User: The target is Shufflon protein B from Streptomyces, possibly a single domain of it.

Target: MRVVESSEVTIPPAAGGYPGRAVAVAECPAGETRTGGGAVVTAGNSYADRYHLTASAPISGERWWAFATNSDPSNAGTLKAYAICAKVVKNPTLTTP

Starting nanobody, numbered sequentially: QVQLQESGGGLVQAGGSLRLSCAVSGSISSDDDMGWYRQAPGKQREFVASILIGGYTSYRDSVKGRFTISRDNAKNTVYLQMNSLKPEDTAVYYCNALKIGTSSSSPQPRYWGQGTQVTVSS

Predicted structure:
């Protein structure tokens, strides 16, 4: 079982009257099953209440996705998603002598 | 480059229904944020609904339960089904795309359509 990280995605500052938005996606390697996931939002300043993780959920293709917003007018934050991946073991009945 | 074209607006009696369409051309994927915003005269443009990767949807509280956003990726089109329309829903409705992708660079590009007028008579 292992954790796969997405790229770190910038959550831009708010501009034009709209909050900054970002999506991050973590994907399990071929042959592995996503068994869980998570996400982290990192504030770009001491006003952490301006940075919101608004979605963190499984999606098809053995992936975990996350969505964040940023209402700070000047500072960017970051978003990462994580997928927890496991290999499927088939015919595990073989015992070594 | 992304271009957005709205259609389906018009005049409707209160309690009626309309379905807005947004045809998307250019490079946009099912991972990108698509949404609808509206602007009434003398007011700021406001969020109405969005649909994200995985089919996650969100709505302005005042339209929740009445409006439904959906996406047809094969047709590259986003819809807004508007039911139980009220006079306060009268506005120009804009389709919006934010290319989120996997980029960690500068602010992700935002695209707007030209808008379609929705008028709800009492």
């Amino acid at each position: 079982m292992r954790v796969v990280e997405s790229s770190e995605v910038t959550i831009p500052p708010a501009a034009g009257g709209y909050p900054g938005r970002a999506v991050a996606v973590a994907e399990c390697p071929a042959g592995e099953t996503r068994t869980g996931g998570g996400a982290v939002v990192t504030a770009g300043n001491s006003y952490a209440d301006r940075y919101h993780l608004t979605a963190s959920a499984p999606i098809s293709g053995e992936r975990w996705w996350a969505f964040a917003t940023n209402s700070d007018p000047s500072n960017a934050g970051t978003l990462k998603a994580y997928a927890i991946c496991a290999k499927v073991v088939k015919n595990p009945t073989l015992t070594t002598p | 480059q992304v271009q957005l074209q709205e259609s389906g607006g018009g005049l409707v009696q209160a309690g009626g229904s309309l379905r807005l369409s947004c045809a998307v051309s250019g490079s946009i994927s099912s991972d990108d944020d698509m949404g609808w915003y509206r602007q009434a005269p003398g007011k700021q443009r406001e969020f109405v609904a969005s649909i994200l990767i995985g089919g996650y949807t969100s709505y302005r509280d005042s339209v929740k339960g009445r409006f439904t956003i959906s996406r047809d990726n094969a047709k590259n089109t986003v819809y807004l089904q508007m039911n139980s329309l009220k006079p306060e829903d009268t506005a120009v409705y804009y389709c919006n795309a934010l290319k989120i992708g996997t980029s960690s660079s500068s602010p992700q590009p935002r695209y707007w359509g030209q808008g379609t007028q929705v008028t709800v008579s009492s």

Expert: All structures and outcomes here are predictions, untested by experiment.

User: The first design changes Gln108 to Asn and Arg110 to Met in the binder's CDR3. Gln108 grazes target Val9, Arg21 and Ala22, while Arg110 sits near target Arg21. What happens?

Expert: It ranks far higher and becomes the best design so far. The pose shifts, Asn108 hydrogen-bonds to the backbone of target Val23, and Met110 only brushes Arg21. Binder Tyr37 and Asn96 now hydrogen-bond to Arg21, and binder Leu98 reaches target Phe67. Both the new bonds and the relief of charge repulsion may help, but the changes' effects cannot be separated.

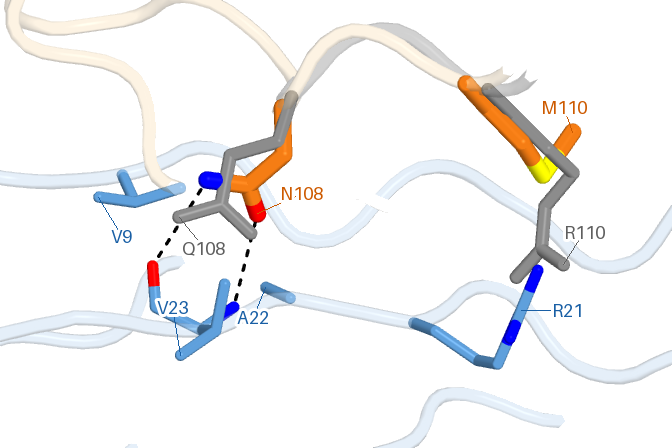
Gln108 to Asn and Arg110 to Met near target Arg21 and Val23, with old side chains gray (overlaid on the new pose), new ones orange and target residues blue. In every panel, a dashed line is a polar contact in that particular model; only those that persist from model to model count as bonds in the text.

User: What about Ile53 to Val in CDR2? The isoleucine rests against target Ile59 and Trp65.

Expert: This ranks lower and is dropped. Valine keeps both partners, and binder Tyr56 gains a hydrogen bond to the backbone of target Pro58, but the shorter side chain may fill this hydrophobic patch less well.

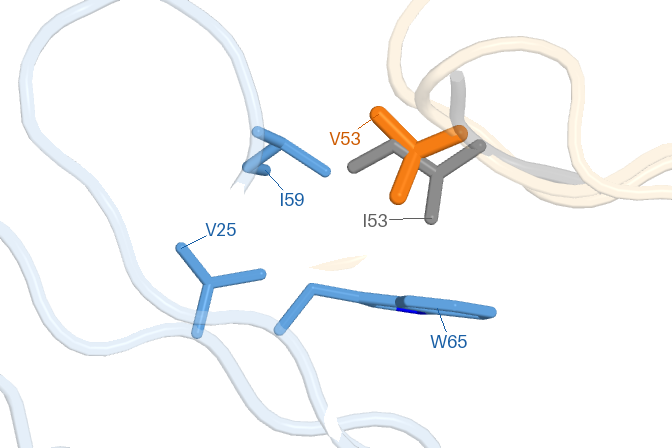
Ile53 to Val beside target Ile59 and Trp65.

User: And Leu52 to Phe? This CDR2 leucine touches target Trp65.

Expert: The change is predicted to be beneficial and is kept. Phe52 meets both Trp65 and target Phe67, and the Tyr56 bond to Pro58 appears here too. A flat ring probably covers the aromatic pair better.

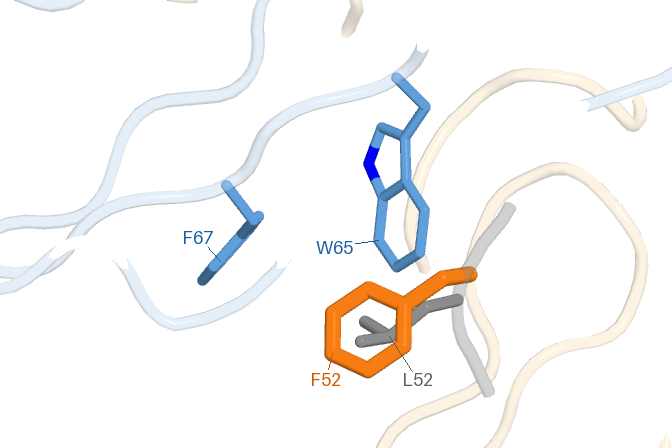
Leu52 to Phe beside target Trp65 and Phe67.

User: How does Ser105 to Gly fare? Its CDR3 backbone hydrogen-bonds to target Thr10 and the backbone of Glu8.

Expert: It ranks higher and is carried forward. Those bonds persist, while binder Thr102 trades a hydrogen bond with target Ser7 for contact with Val9. Glycine may let the loop settle more easily.

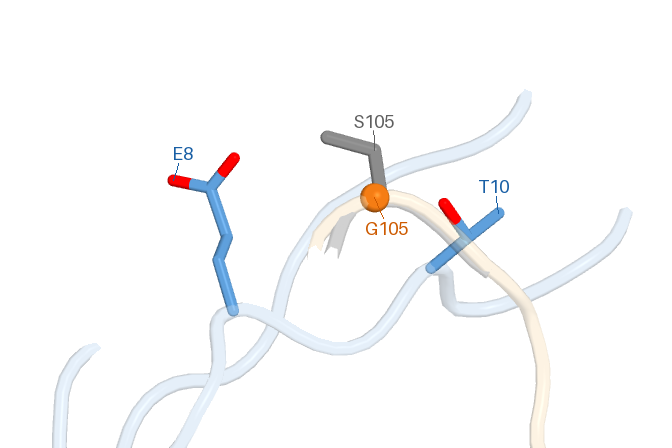
Ser105 to Gly beside target Glu8 and Thr10.

User: Suppose Tyr56 changes to Arg and Ser106 to Gly. Tyr56 leans on target Trp65, and Ser106 pairs backbone to backbone with target Thr10.

Expert: Together they are predicted to be deleterious, so neither stays. Both contacts survive, leaving the cause and the responsible change unclear.

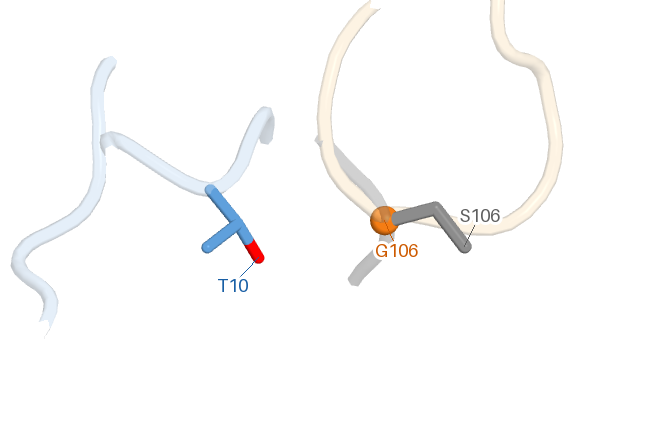
Ser106 to Gly beside target Thr10.

User: What does Ile53 to Tyr do, where isoleucine contacts target Ile59 and Trp65?

Expert: The design ranks far lower and is discarded. Tyr53 touches only Ile59, and binder Tyr56 also loses Trp65. The ring is probably too bulky for this spot.

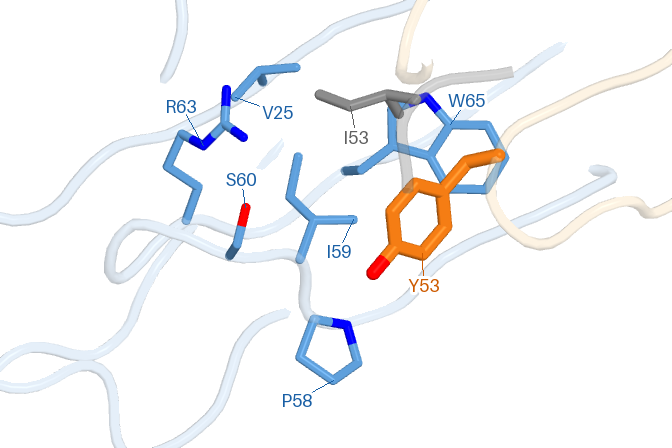
Ile53 to Tyr near target Ile59, Arg63 and Trp65.

User: Now take Asp33 to Glu in CDR1, Ile53 to Val and Thr102 to Gly. On the target, Asp33 skims Val23 and Phe67, Ile53 meets Ile59 and Trp65, and Thr102 touches Val9.

Expert: This ranks higher, and all three enter the best design so far. Glu33 forms a salt bridge with target Arg21 and lies against Phe67. Val53 keeps its partners, while Gly102 has no lasting contact. Binder Tyr37 stops nestling against Arg21, and Tyr56 leaves Trp65. Glutamate's longer reach is a plausible cause, since Val53 alone ranked lower, but Gly102 could also contribute.

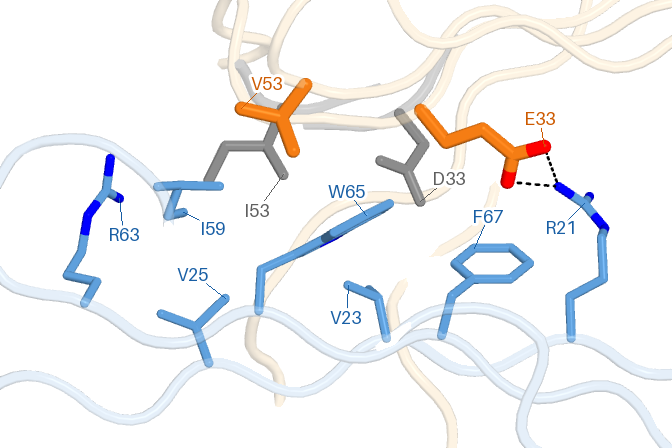
Asp33 to Glu and Ile53 to Val near target Arg21, Ile59, Trp65 and Phe67.

User: What about Gly105 to His? The glycine's backbone bonds to target Glu8 and Thr10.

Expert: It is predicted to be neutral, so glycine stays. His105 keeps those bonds and adds a hydrogen bond and close contact with Glu8. There is apparently room for a side chain, but no net gain.

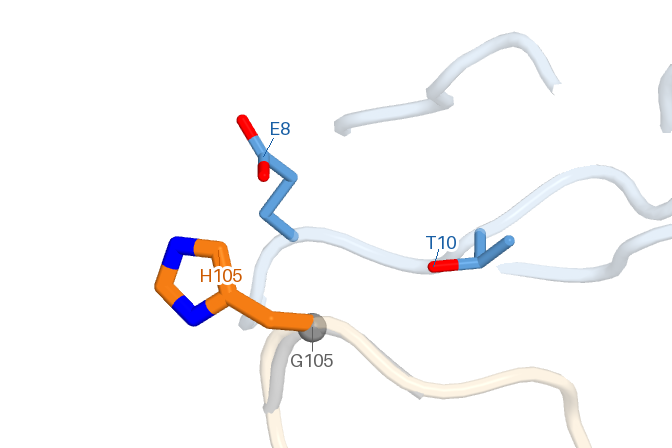
Gly105 to His beside target Glu8 and Thr10.

User: Consider Asp31 to Ser, Leu98 to Ile and Asn108 to Tyr. Asp31 forms a salt bridge with target Arg63, Leu98 lies across target Arg21, Ala22, Val23 and Phe67, and Asn108 touches Val23 and bonds to its backbone.

Expert: The combination ranks far lower and is dropped. No reliable binding arrangement is predicted, so new contacts cannot be read. Losing the charge, reshaping the leucine or replacing the asparagine could each matter.

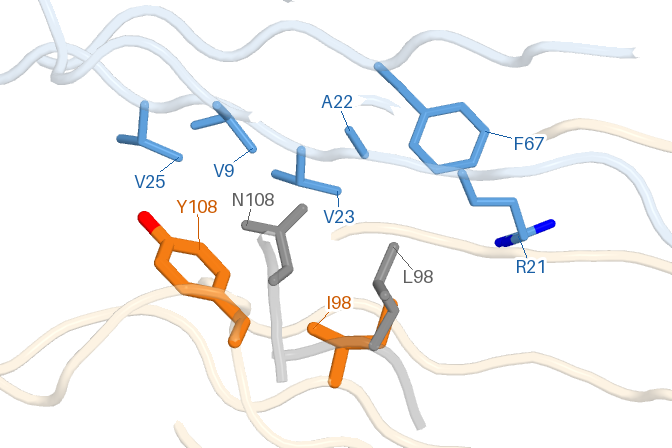
Leu98 to Ile and Asn108 to Tyr near target Arg21, Val23 and Phe67.

User: And Phe52 to His, where the phenyl ring meets target Trp65 and Phe67?

Expert: The ranking is about level, and phenylalanine remains. Histidine reaches both partners, suggesting that a flat ring matters more here than strong hydrophobicity.

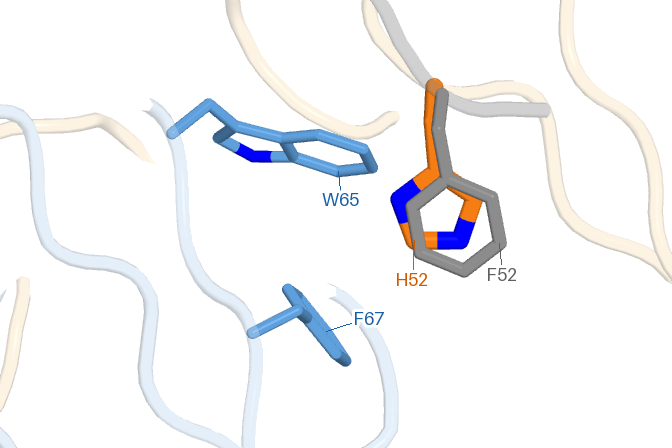
Phe52 to His beside target Trp65 and Phe67.

User: How about Pro107 to Gln in CDR3? The proline sits against target Thr10.

Expert: This is predicted to be strongly deleterious and is not kept. Gln107 touches both Thr10 and target Pro12, so lost contact is not the explanation. Proline's rigidity may hold the loop in shape.

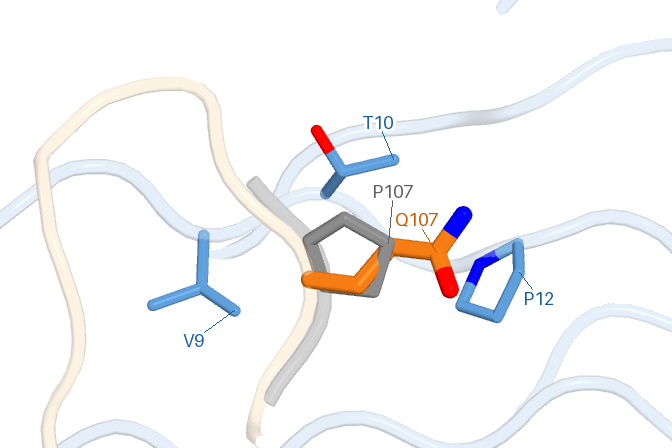
Pro107 to Gln near target Thr10 and Pro12.

User: What if Gly105, with its backbone bonds to target Glu8 and Thr10, changes to Pro?

Expert: The design ranks far lower, so glycine stays. Pro105 loses those bonds and merely grazes Thr10. Binder Tyr37, Gln44 and Pro107 also lose target Tyr18, Gly16 and Thr10, respectively. Proline lacks a backbone NH and restricts the chain, which probably disrupts the pairing.

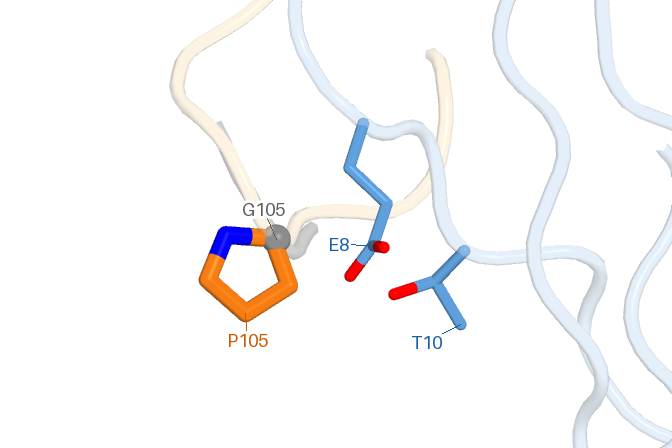
Gly105 to Pro near target Glu8 and Thr10.

User: And Val53 to Ala? The valine contacts target Ile59 and Trp65.

Expert: It ranks lower and is set aside. Alanine still touches both, but a lone methyl group probably buries less of their surface.

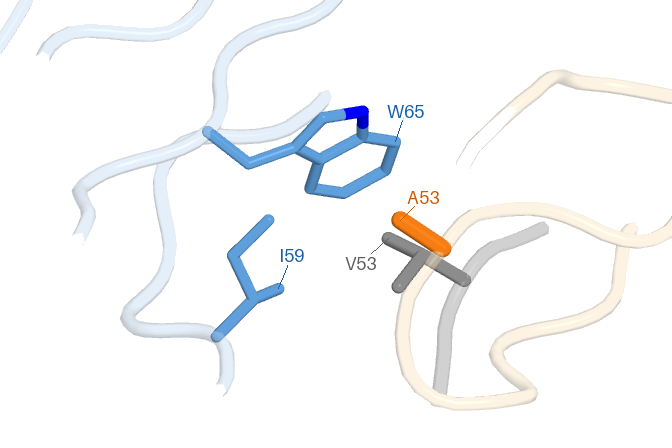
Val53 to Ala beside target Ile59 and Trp65.

User: What happens with Gly105 to Ser, where the backbone bonds to target Glu8 and Thr10?

Expert: The change is predicted to be strongly deleterious and is dropped. Ser105 makes no stable contact, binder Ser106 loses its pairing with Thr10, and binder Arg45 leaves target Tyr18. Serine held its bonds earlier and histidine fits, so size cannot explain this. The intervening changes, perhaps Gly102, may have altered the loop's preferences.

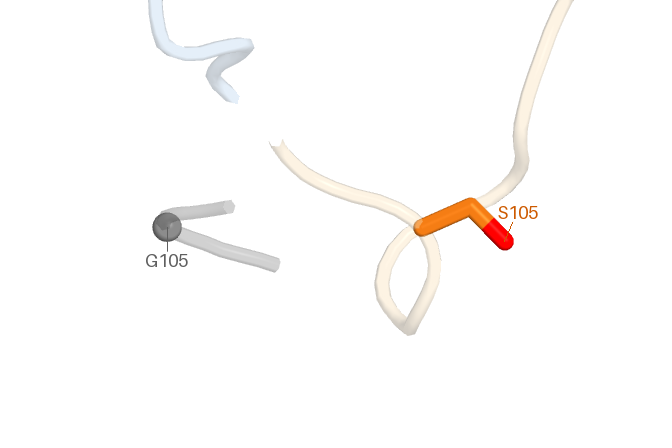
Gly105 to Ser, with the old binder overlaid on the new pose and no target residue near enough to draw.

User: Take Ile100 to Phe and Asn108 to Trp, both in CDR3. Ile100 rests on target Val23 and Val25, and Asn108 touches Val23 and bonds to its backbone.

Expert: The pair ranks far lower and is discarded, with no dependable placement on the target. The rings may crowd the strand around Val23, though neither can be blamed individually.

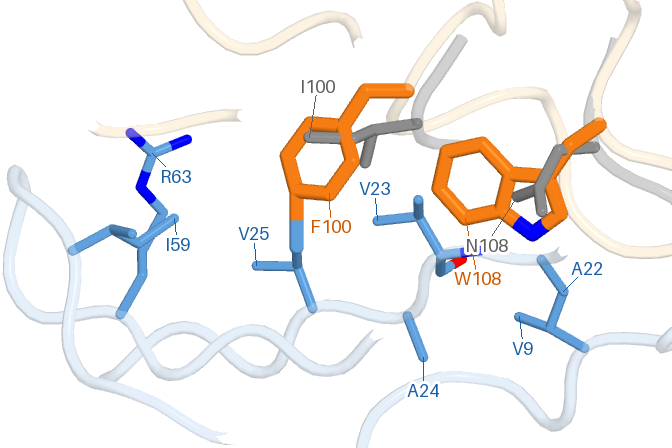
Ile100 to Phe and Asn108 to Trp near target Val23 and Val25.

User: What about Asn108 to Tyr alone, at that same contact and backbone bond with target Val23?

Expert: It ranks far lower, again without a credible modelled complex, and asparagine stays. This change could by itself account for the earlier drop with Ser31 and Ile98. A short amide probably reaches the target backbone where a large ring cannot fit.

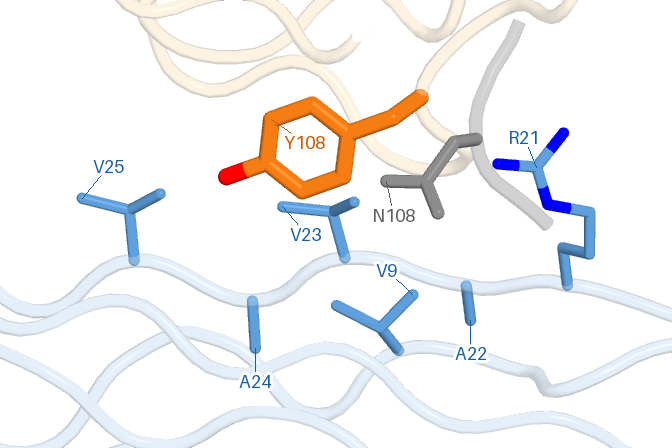
Asn108 to Tyr near target Ala22, Val23 and Ala24.

User: And Ser106 to His? The serine pairs with the backbone of target Thr10.

Expert: It is predicted to be deleterious and is not adopted. His106 keeps the pairing and adds another backbone bond to Thr10, so the contacts do not explain the decline.

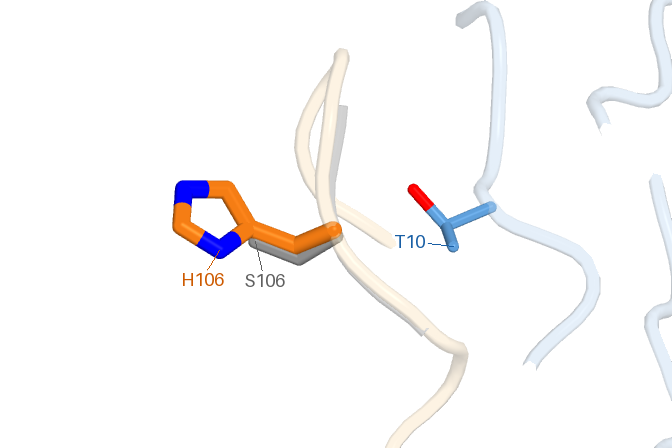
Ser106 to His beside target Thr10.

User: Which design is best overall?

Expert: The one carrying Asp33 to Glu, Leu52 to Phe, Ile53 to Val, Thr102 to Gly, Ser105 to Gly, Gln108 to Asn and Arg110 to Met. It ranks far higher than the start, with a confidently predicted interface.

Final sequence: QVQLQESGGGLVQAGGSLRLSCAVSGSISSDDEMGWYRQAPGKQREFVASIFVGGYTSYRDSVKGRFTISRDNAKNTVYLQMNSLKPEDTAVYYCNALKIGGSSGSPNPMYWGQGTQVTVSS

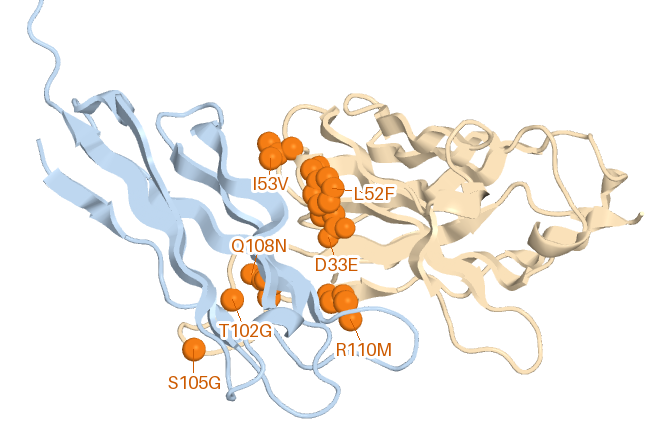
The final complex, with the target pale blue, the binder pale orange and changed side chains as orange spheres.

User: What does this target want from a binder?

Expert: The predictions favor an acidic side chain at binder position 33 and polar Tyr37 and Asn96 around target Arg21, with an uncharged residue at 110 nearby. Binder Asp31 pairs with target Arg63, though its contribution is never isolated.

On the hydrophobic face formed by target Ile59, Trp65 and Phe67, they favor a flat ring at 52 and a medium, branched side chain at 53, rather than alanine or tyrosine. Binder Leu98 and Ile100 cover the area around target Val23, while framework Tyr37, Arg45 and Trp112 meet target Tyr18.

In CDR3, they favor backbone bonding to target Glu8 and Thr10, with glycine or histidine at 105, serine at 106 and proline at 107, followed by a short amide at 108 for the Val23 backbone. Large rings at 108 and proline or serine at 105 are best avoided in this design, and extra contacts alone do not ensure a higher ranking.